Client: How can a nanobody grip a site where greasy helical side chains lie among acids, bases and an exposed loop? The target is large ribosomal subunit protein uL22 from Syntrophus aciditrophicus.

Target sequence: MEAKATAKYIRISPQKARLVVDLIRGKKVDDAREILNYSRKRSGQIVGKVLKSAFANAVQNPNIDEKILFVKEIFVDQGPSMKRWRARAQGRAASIKKRMSHITVILDEK

Starting nanobody: DVQLQESGGGLVQAGGSLRLSCAASGSSIRDYTVGWWRQAPGKEREFVARIGSYDIVVLADSVKGRFTISIDSAENTLALQMNRLKPEDTAVYYCFARNGVDYWGQGTQVTVSS

Structure prediction before any mutation:
């Protein structure tokens, strides 16, 4: 039985998010939670919230064995970019792209 | 392995309250998905409540708003607070723990008279 959660429009670059999601792919939920708790990074907190959401969806079935739930799939999609403009010396402006991410967690029983 | 022992059952008037306790030994209760099931005479065992990771609680619809489940990690116990009891809550209540394999207590009788 699969359970899924997606967080969209997260203000973190896909590259930063992927560093964290790669740490927990294939881990049991409780192990992944400990990994993310010790990360002490904002990206770890964000991914941790998505993991918690997927877990909450999974445990709606009263017969599920949550101790064998594991991160079957986890991935980051690139979301829309925001452009920001900074004034520069001599009157020129430069654009800075701020990327967003969509993070998906899929759990299953091992 | 874990051993489970229920206590706190008894006879109570409708509208009353009882608090069930389940003492775990042999392993930490936090290593398991834990909860309560109940079985009335002639019926199949039915889910009542469970609590697990993130302290996320799941309750059967028939007991929502009336029952509360909790863990005391220091005492290694699971509790079920049952309020506004009804005659249809009459059953043997079983503590259970699951981690790949199911473990059950021997049950405690709850009888709610009208």
């Amino acid at each position: 039985m699969e359970a899924k959660a997606t967080a969209k429009y997260i203000r973190i670059s896909p590259q930063k998010a992927r560093l964290v999601v790669d740490l927990i792919r294939g881990k049991k939920v409780d192990d992944a939670r400990e990994i993310l708790n010790y990360s002490r990074k904002r990206s770890g907190q964000i991914v941790g919230k998505v993991l918690k959401s997927a877990f909450a969806n999974a445990v709606q079935n009263p017969n599920i064995d949550e101790k064998i739930l594991f991160v079957k799939e986890i991935f980051v999609d690139q979301g829309p970019s925001m452009k920001r403009w900074r004034a520069r010396a001599q009157g020129r402006a430069a654009s800075i792209k701020k990327r967003m991410s969509h993070i998906t967690v899929i759990l299953d029983e091992k | 392995d874990v051993q489970l022992q229920e206590s706190g059952g008894g006879l109570v008037q409708a509208g009353g309250s009882l608090r069930l306790s389940c003492a775990a030994s042999g392993s930490s209760i936090r290593d398991y998905t834990v909860g309560w099931w109940r079985q009335a005479p002639g019926k199949e065992r039915e889910f009542v409540a469970r609590i697990g990771s993130y302290d996320i609680v799941v309750l059967a619809d028939s007991v929502k708003g009336r029952f509360t489940i909790s863990i005391d990690s220091a005492e290694n116990t699971l509790a079920l607070q049952m309020n506004r009891l009804k005659p249809e809550d009459t059953a043997v209540y079983y503590c259970f723990a699951r981690n790949g394999v199911d473990y059950w207590g021997q049950g405690t009788q709850v009888t709610v008279s009208s």

Consultant: It has to cover nonpolar surface without stranding polar groups. All structures and binding outcomes here are computed, not measured. Numbering is sequential along each chain, with no antibody scheme. Mutated residues are the binder's, and the residues they contact are the target's.

Client: The first mutant has D31S and R50G. Asp31 grazes Lys67, while Arg50 lies against Val59 and Pro62, hydrogen-bonds to the Val59 backbone and forms a salt bridge with Glu66.

Consultant: Predicted binding is unchanged, so the starting design remains the parent sequence. Ser31 still grazes Lys67, and Gly50 has no lasting contact. Arginine's interactions here may only just repay the cost of confining a long, charged side chain.

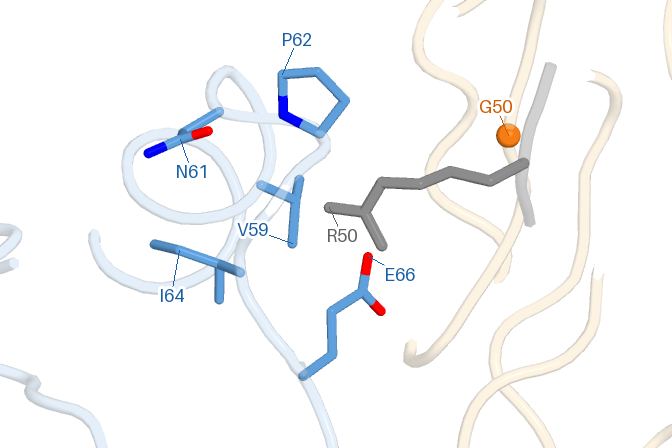
R50G beside target Val59, Pro62 and Glu66, with the old side chain gray, the new residue orange and the target's residues blue. Dashes in these pictures mark polar contacts in a single prediction; the text follows the consensus of the predictions, so the two can differ.

Client: What about R50Y with S53N? Ser53, in CDR2, touches Phe55 and hydrogen-bonds to Asp30 and, through its backbone, to Glu66.

Consultant: The predicted effect is strongly negative, and we keep the parent sequence. No reliable bound structure emerges. A rigid ring at 50 might crowd the target's loop, but either mutation could be responsible.

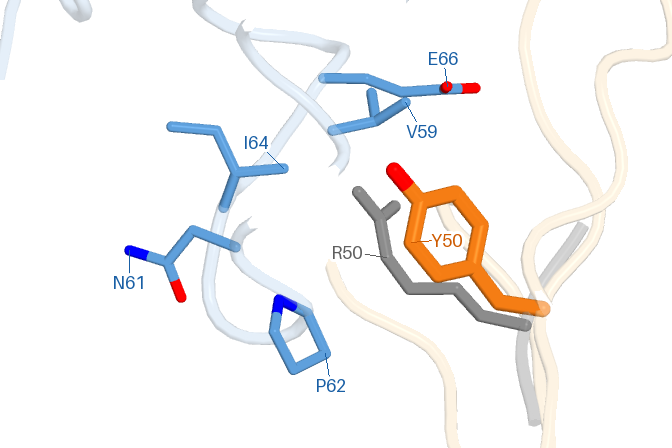
R50Y near target Val59, Pro62 and Glu66.

Client: And Y54W with I56L, both in CDR2? Tyr54 rests against Arg33, Lys52 and Phe55, and Ile56 against Phe55 and Ala56.

Consultant: Predicted binding is improved, making this the parent sequence. Leu56 keeps the same partners, while Trp54 adds Val29 and Leu51. The broader ring probably buries more nonpolar helix surface, though the two mutations share the result.

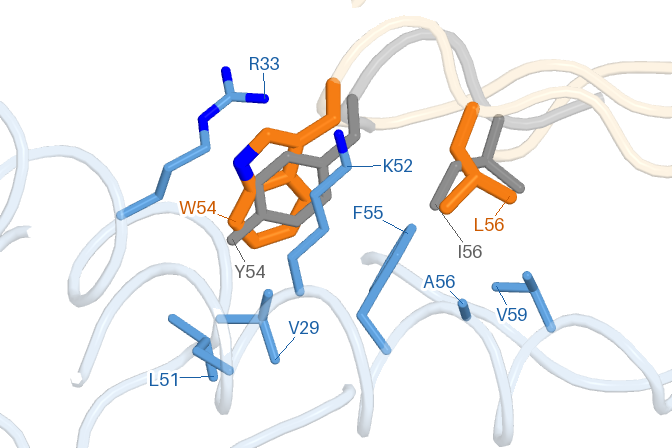
Y54W and I56L with target Val29, Arg33, Leu51, Lys52, Phe55 and Ala56.

Client: Next come D31E and R50N. Asp31 skims Lys67. In this parent sequence, Arg50 touches Val59 and hydrogen-bonds to the backbone of Asn61 and Ile64.

Consultant: The pair is expected to help, and both are carried forward. Glu31 still only skims Lys67, and Asn50 just brushes Pro62, so new contacts don't explain the gain. A short, neutral side chain may be easier to accommodate beside the loop.

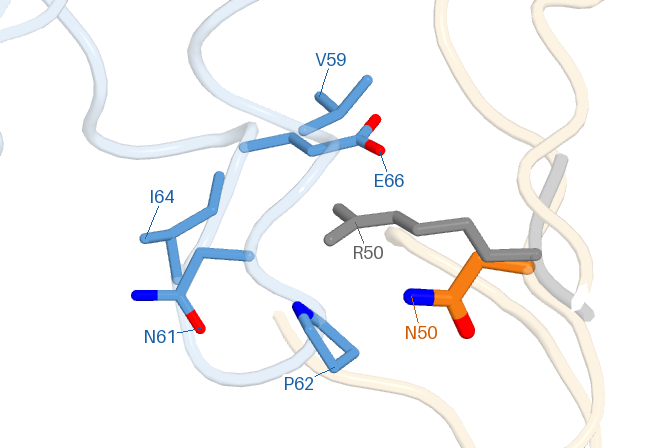
R50N near target Val59, Asn61, Pro62, Ile64 and Glu66.

Client: Suppose we apply N50R and W54Y. Asn50 brushes Pro62, and Trp54 covers Val29, Arg33, Leu51, Lys52 and Phe55.

Consultant: That is predicted to be harmful, so both are dropped. Arg50 touches Pro62, bonds to the loop backbone and pairs with Glu66, but Tyr54 loses Val29 and Leu51. Arginine's polar contacts may not make up for the smaller ring.

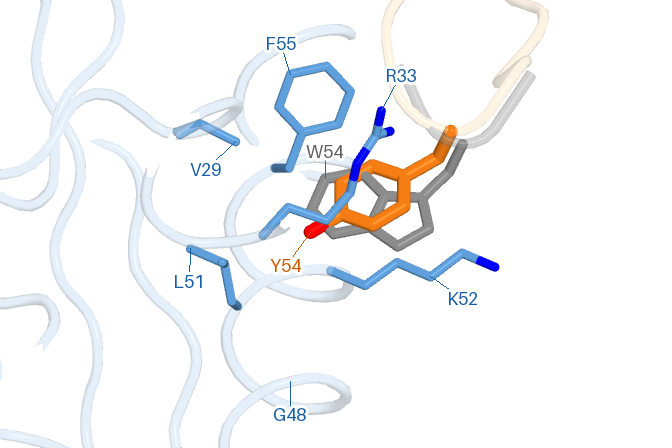
W54Y among target Val29, Arg33, Leu51, Lys52 and Phe55.

Client: How about R30F and V58R? The backbone of Arg30, in CDR1, hydrogen-bonds to Lys67, and Val58 sits against Val59.

Consultant: Predicted binding is reduced, and the parent sequence stays. Phe30 hardly reaches Lys67, while Arg58 lies along Val59 and Gln60 and bonds to their backbone. The lost bond to Lys67, or the cost of bringing a charge against valine, could outweigh those additions.

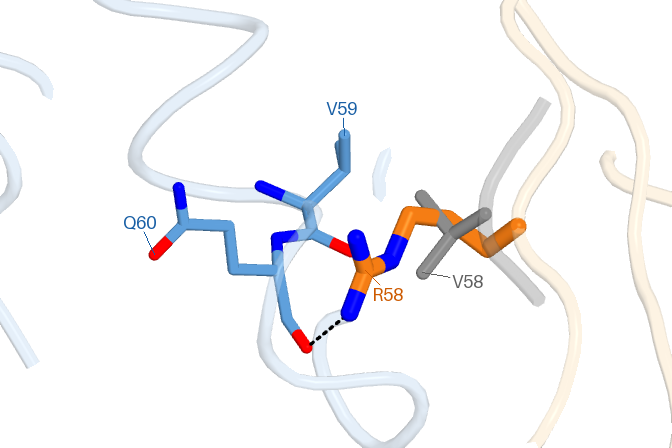
V58R beside target Val59 and Gln60.

Client: Then E31Y with N50D? The old residues make only glancing contact, with Lys67 and Pro62 respectively.

Consultant: These are expected to hurt badly, and neither is kept. Tyr31 remains peripheral, but Asp50 puts a negative charge near Glu66. Binder Arg30 loses its bond to Lys67, although binder Arg98 gains one to the Pro62 backbone. Repulsion between the acids is the likeliest cause, with tyrosine's share unknown.

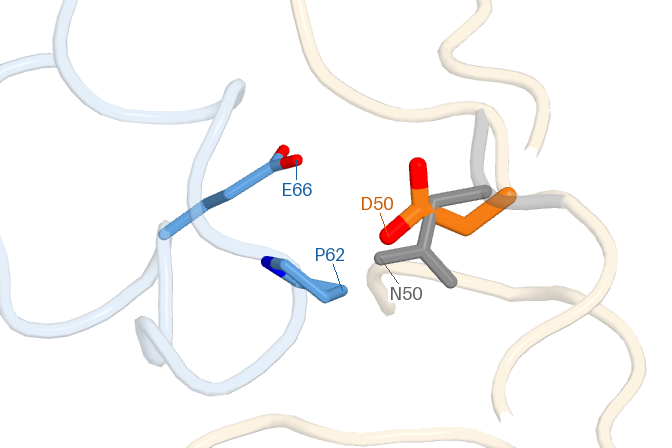
N50D near target Pro62 and Glu66.

Client: What does T33R do alone? Thr33, in CDR1, rests against Glu66.

Consultant: Its predicted effect is positive, and it joins the parent sequence. Binder Arg33 forms a salt bridge with Glu66 and also touches Val59, plausibly matching its charged tip to the acid and its hydrocarbon stem to the valine. Binder Ser53 gains a hydrogen bond to Glu66, and binder Val58 reaches Gln60.

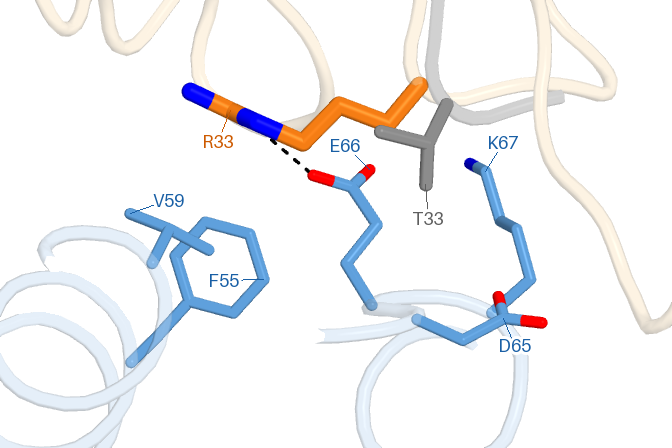
T33R with target Phe55, Val59, Asp65, Glu66 and Lys67.

Client: Now G52Y and V101T. Gly52 is just in reach of Glu66, as is Val101, in CDR3, of Asp65.

Consultant: Predicted binding is sharply reduced, so we discard them. Tyr52 meets Phe55, Val59 and Glu66, while Thr101 has no stable partner. Binder Arg33 leaves Val59 and bonds to the backbone of Pro62 and Ile64, and binder Ser53 loses its bonds to Glu66. The ring seems to displace well-placed neighbours.

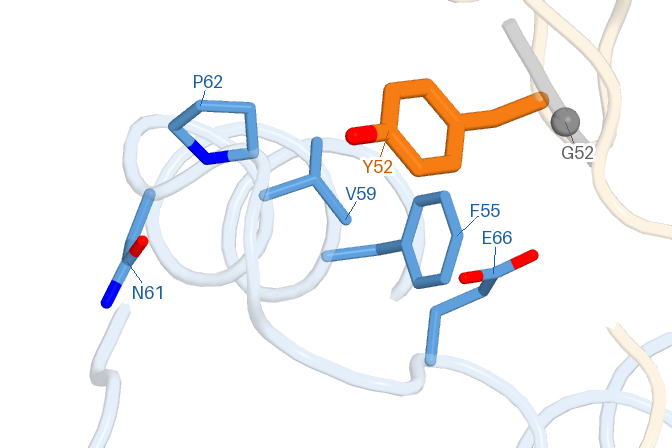
G52Y among target Phe55, Val59, Pro62 and Glu66.

Client: And R30E with S53L? Arg30 now only grazes Lys67. Ser53 touches Phe55 and hydrogen-bonds to Asp30, Glu66 and Lys67.

Consultant: The pair is predicted to be harmless but no help, so the parent sequence stands. Glu30 stays marginal. Leu53 nestles against Asp30, Phe55 and Glu66 and retains the backbone bond to Glu66, so packing may substitute for serine's hydroxyl.

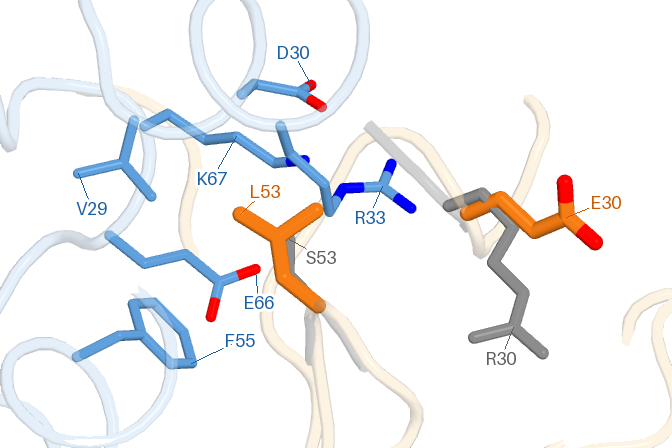
S53L and R30E with target Asp30, Phe55, Glu66 and Lys67.

Client: What of W54P? Trp54 spans the patch running from Val29 to Phe55.

Consultant: The predicted effect is severely negative, and tryptophan stays. The complex can no longer be modelled with confidence. Proline removes the broad ring and restricts the backbone, which could also distort CDR2.

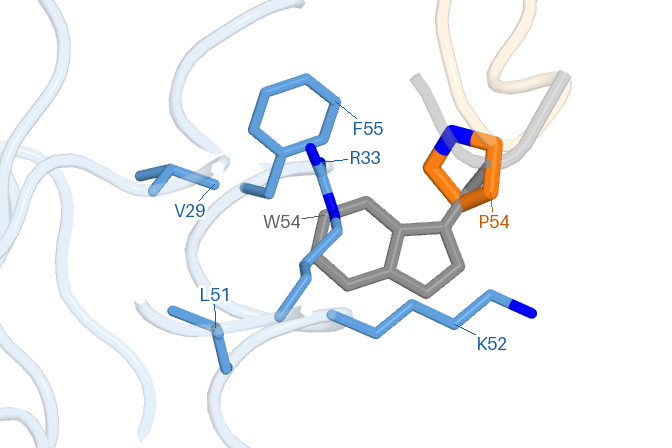
W54P facing target Val29, Arg33, Leu51, Lys52 and Phe55.

Client: And V101N by itself, where valine makes faint contact with Asp65?

Consultant: Predicted binding is essentially unchanged, and we retain valine. Asn101 finds no consistent partner. This position seems to lie outside the working interface, which points to Tyr52 as the trouble in the G52Y and V101T mutant.

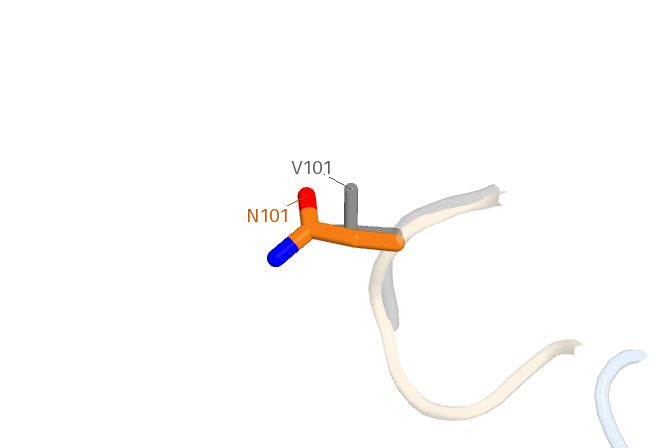
V101N, with no target residue close enough to be drawn.

Client: Consider R33S with S53F. Binder Arg33 touches Val59 and pairs with Glu66, while Ser53 bonds to Asp30, Glu66 and Lys67.

Consultant: They are expected to hurt and aren't adopted. Phe53 spreads over target Val29, Asp30, Arg33, Phe55, Glu66 and Lys67, keeping its backbone bond, and the backbone of binder Glu31 bonds to Lys67. But Ser33 merely touches Glu66, and binder Val58 loses Gln60. The missing salt bridge may outweigh the extra packing.

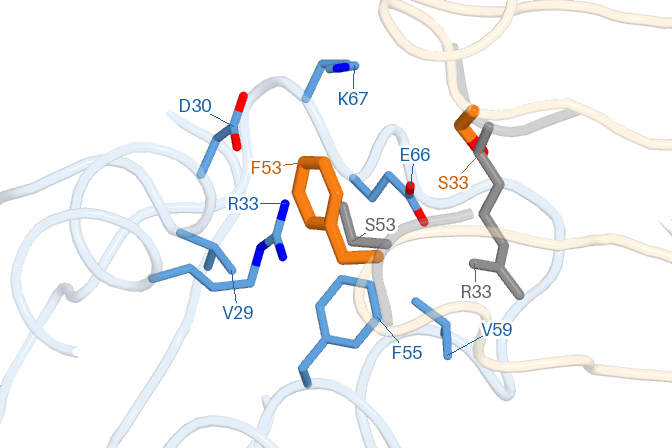
S53F and R33S with target Val29, Asp30, Arg33, Phe55, Val59, Glu66 and Lys67.

Client: What if R33H alone replaces that arginine beside Val59 and Glu66?

Consultant: Predicted binding is reduced, so arginine remains. His33 touches Glu66 without a salt bridge and misses Val59, and binder Val58 again loses Gln60. Histidine is shorter and mostly neutral, so like threonine and serine it probably lacks both the reach and the charge.

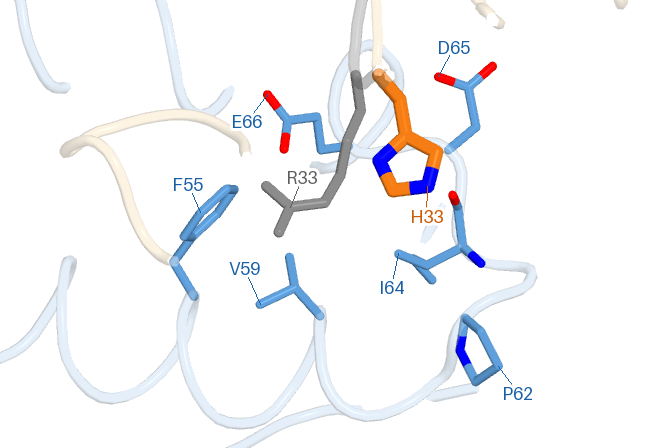
R33H near target Val59, Asp65 and Glu66.

Client: How does R98Y fare? Arg98, in CDR3, lies along Asn63 and Asp65 and hydrogen-bonds to the Asn63 backbone.

Consultant: It is predicted to be very harmful, leaving the parent sequence in place. Tyr98 contacts Asn63, Ile64 and Asp65 but lacks the hydrogen bond. Binder Ser53 loses its bond to Asp30 and binder Asn99 loses Lys67, though binder Leu56 gains Lys52. A flexible, positive hydrogen-bond donor likely suits this acidic loop better, and may steady the whole interface.

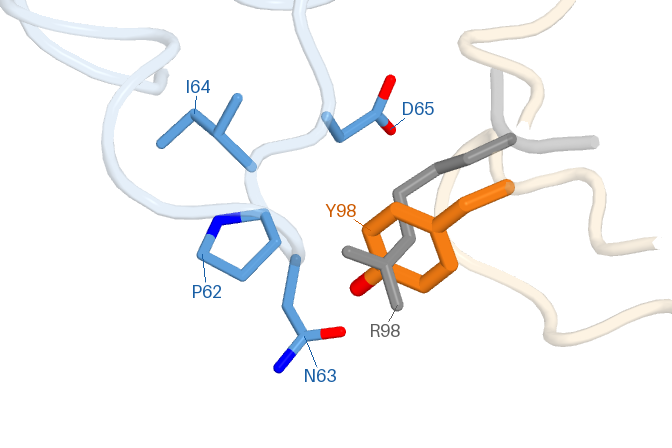
R98Y beside target Pro62, Asn63, Ile64 and Asp65.

Client: What about G52L and S53K? Gly52 skims Glu66, and Ser53 sits among Asp30, Phe55, Glu66 and Lys67.

Consultant: They are expected to hurt greatly, and we keep neither. No trustworthy binding arrangement appears. Leucine may crowd position 52 as tyrosine seems to, but the lysine could also contribute.

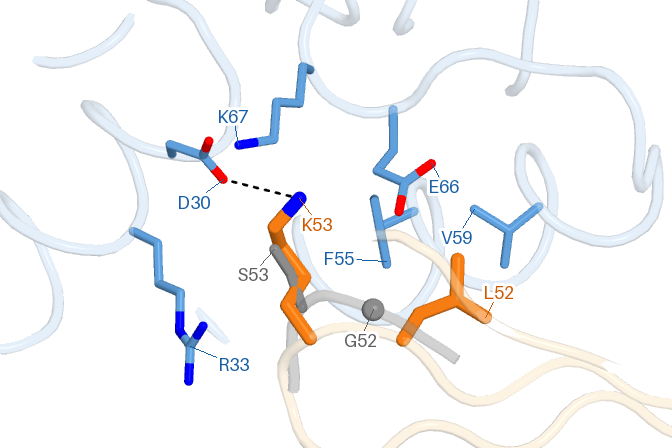
S53K and G52L near target Asp30, Phe55, Val59, Glu66 and Lys67.

Client: And W54E with N99G? Trp54 covers the patch around Phe55, and Asn99 leans on Lys67.

Consultant: The predicted effect is negative, so the parent sequence holds. Glu54 forms a salt bridge with target Arg33 and touches Phe55, but gives up Val29, Leu51 and Lys52. Gly99 only grazes Asp65 and Lys67. Binder Ser53 loses its bond to Asp30, while binder Leu56 picks up Val59. An exposed ion pair is probably poor compensation for the buried ring, though N99G may share the blame.

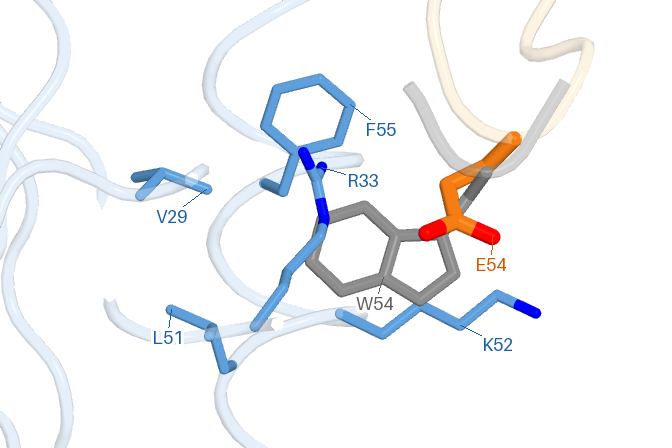
W54E with target Val29, Arg33, Leu51, Lys52 and Phe55.

Client: Which design is best overall?

Consultant: The one carrying D31E, T33R, R50N, Y54W and I56L. Its predicted binding is greatly improved over the start, and its interface is modelled with confidence.

Final nanobody: DVQLQESGGGLVQAGGSLRLSCAASGSSIREYRVGWWRQAPGKEREFVANIGSWDLVVLADSVKGRFTISIDSAENTLALQMNRLKPEDTAVYYCFARNGVDYWGQGTQVTVSS

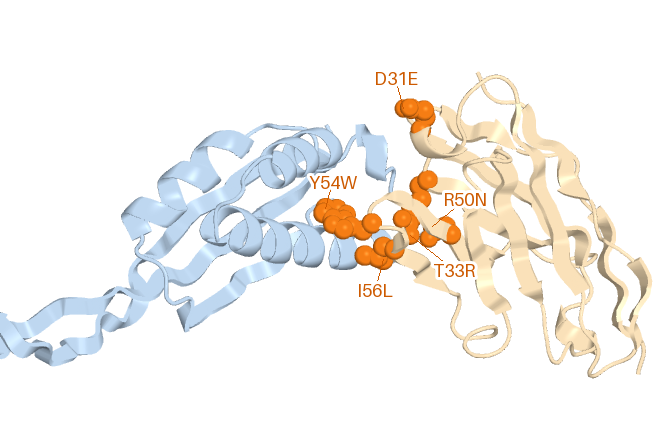
The whole final complex, with the target pale blue, the binder pale orange and the side chains that differ from the start as orange spheres.

Client: So what does this target want from a binder?

Consultant: The predictions favor a broad aromatic at binder 54, tryptophan among those tried, over the patch around target Phe55. Nonpolar binder residues accompany it: Leu56 on Phe55 and Ala56, Val58 on Val59 and Gln60, and framework Phe47 on Pro62.

For the polar region, they favor arginine at binder 33 to pair with target Glu66, and at binder 98 to hold the backbone of target Asn63. Binder Asn99 meets Lys67, and the backbone of binder Gly100 bonds to Asp65. Binder 53 bonds to Glu66 through its backbone and appears to accept serine or leucine, while 30, 31 and 101 look peripheral.

They also favor glycine at binder 52 and a small, neutral residue at 50. Avoid bulk at 52, an acid at 50, proline at 54, and giving up the tryptophan or either key arginine for contacts elsewhere.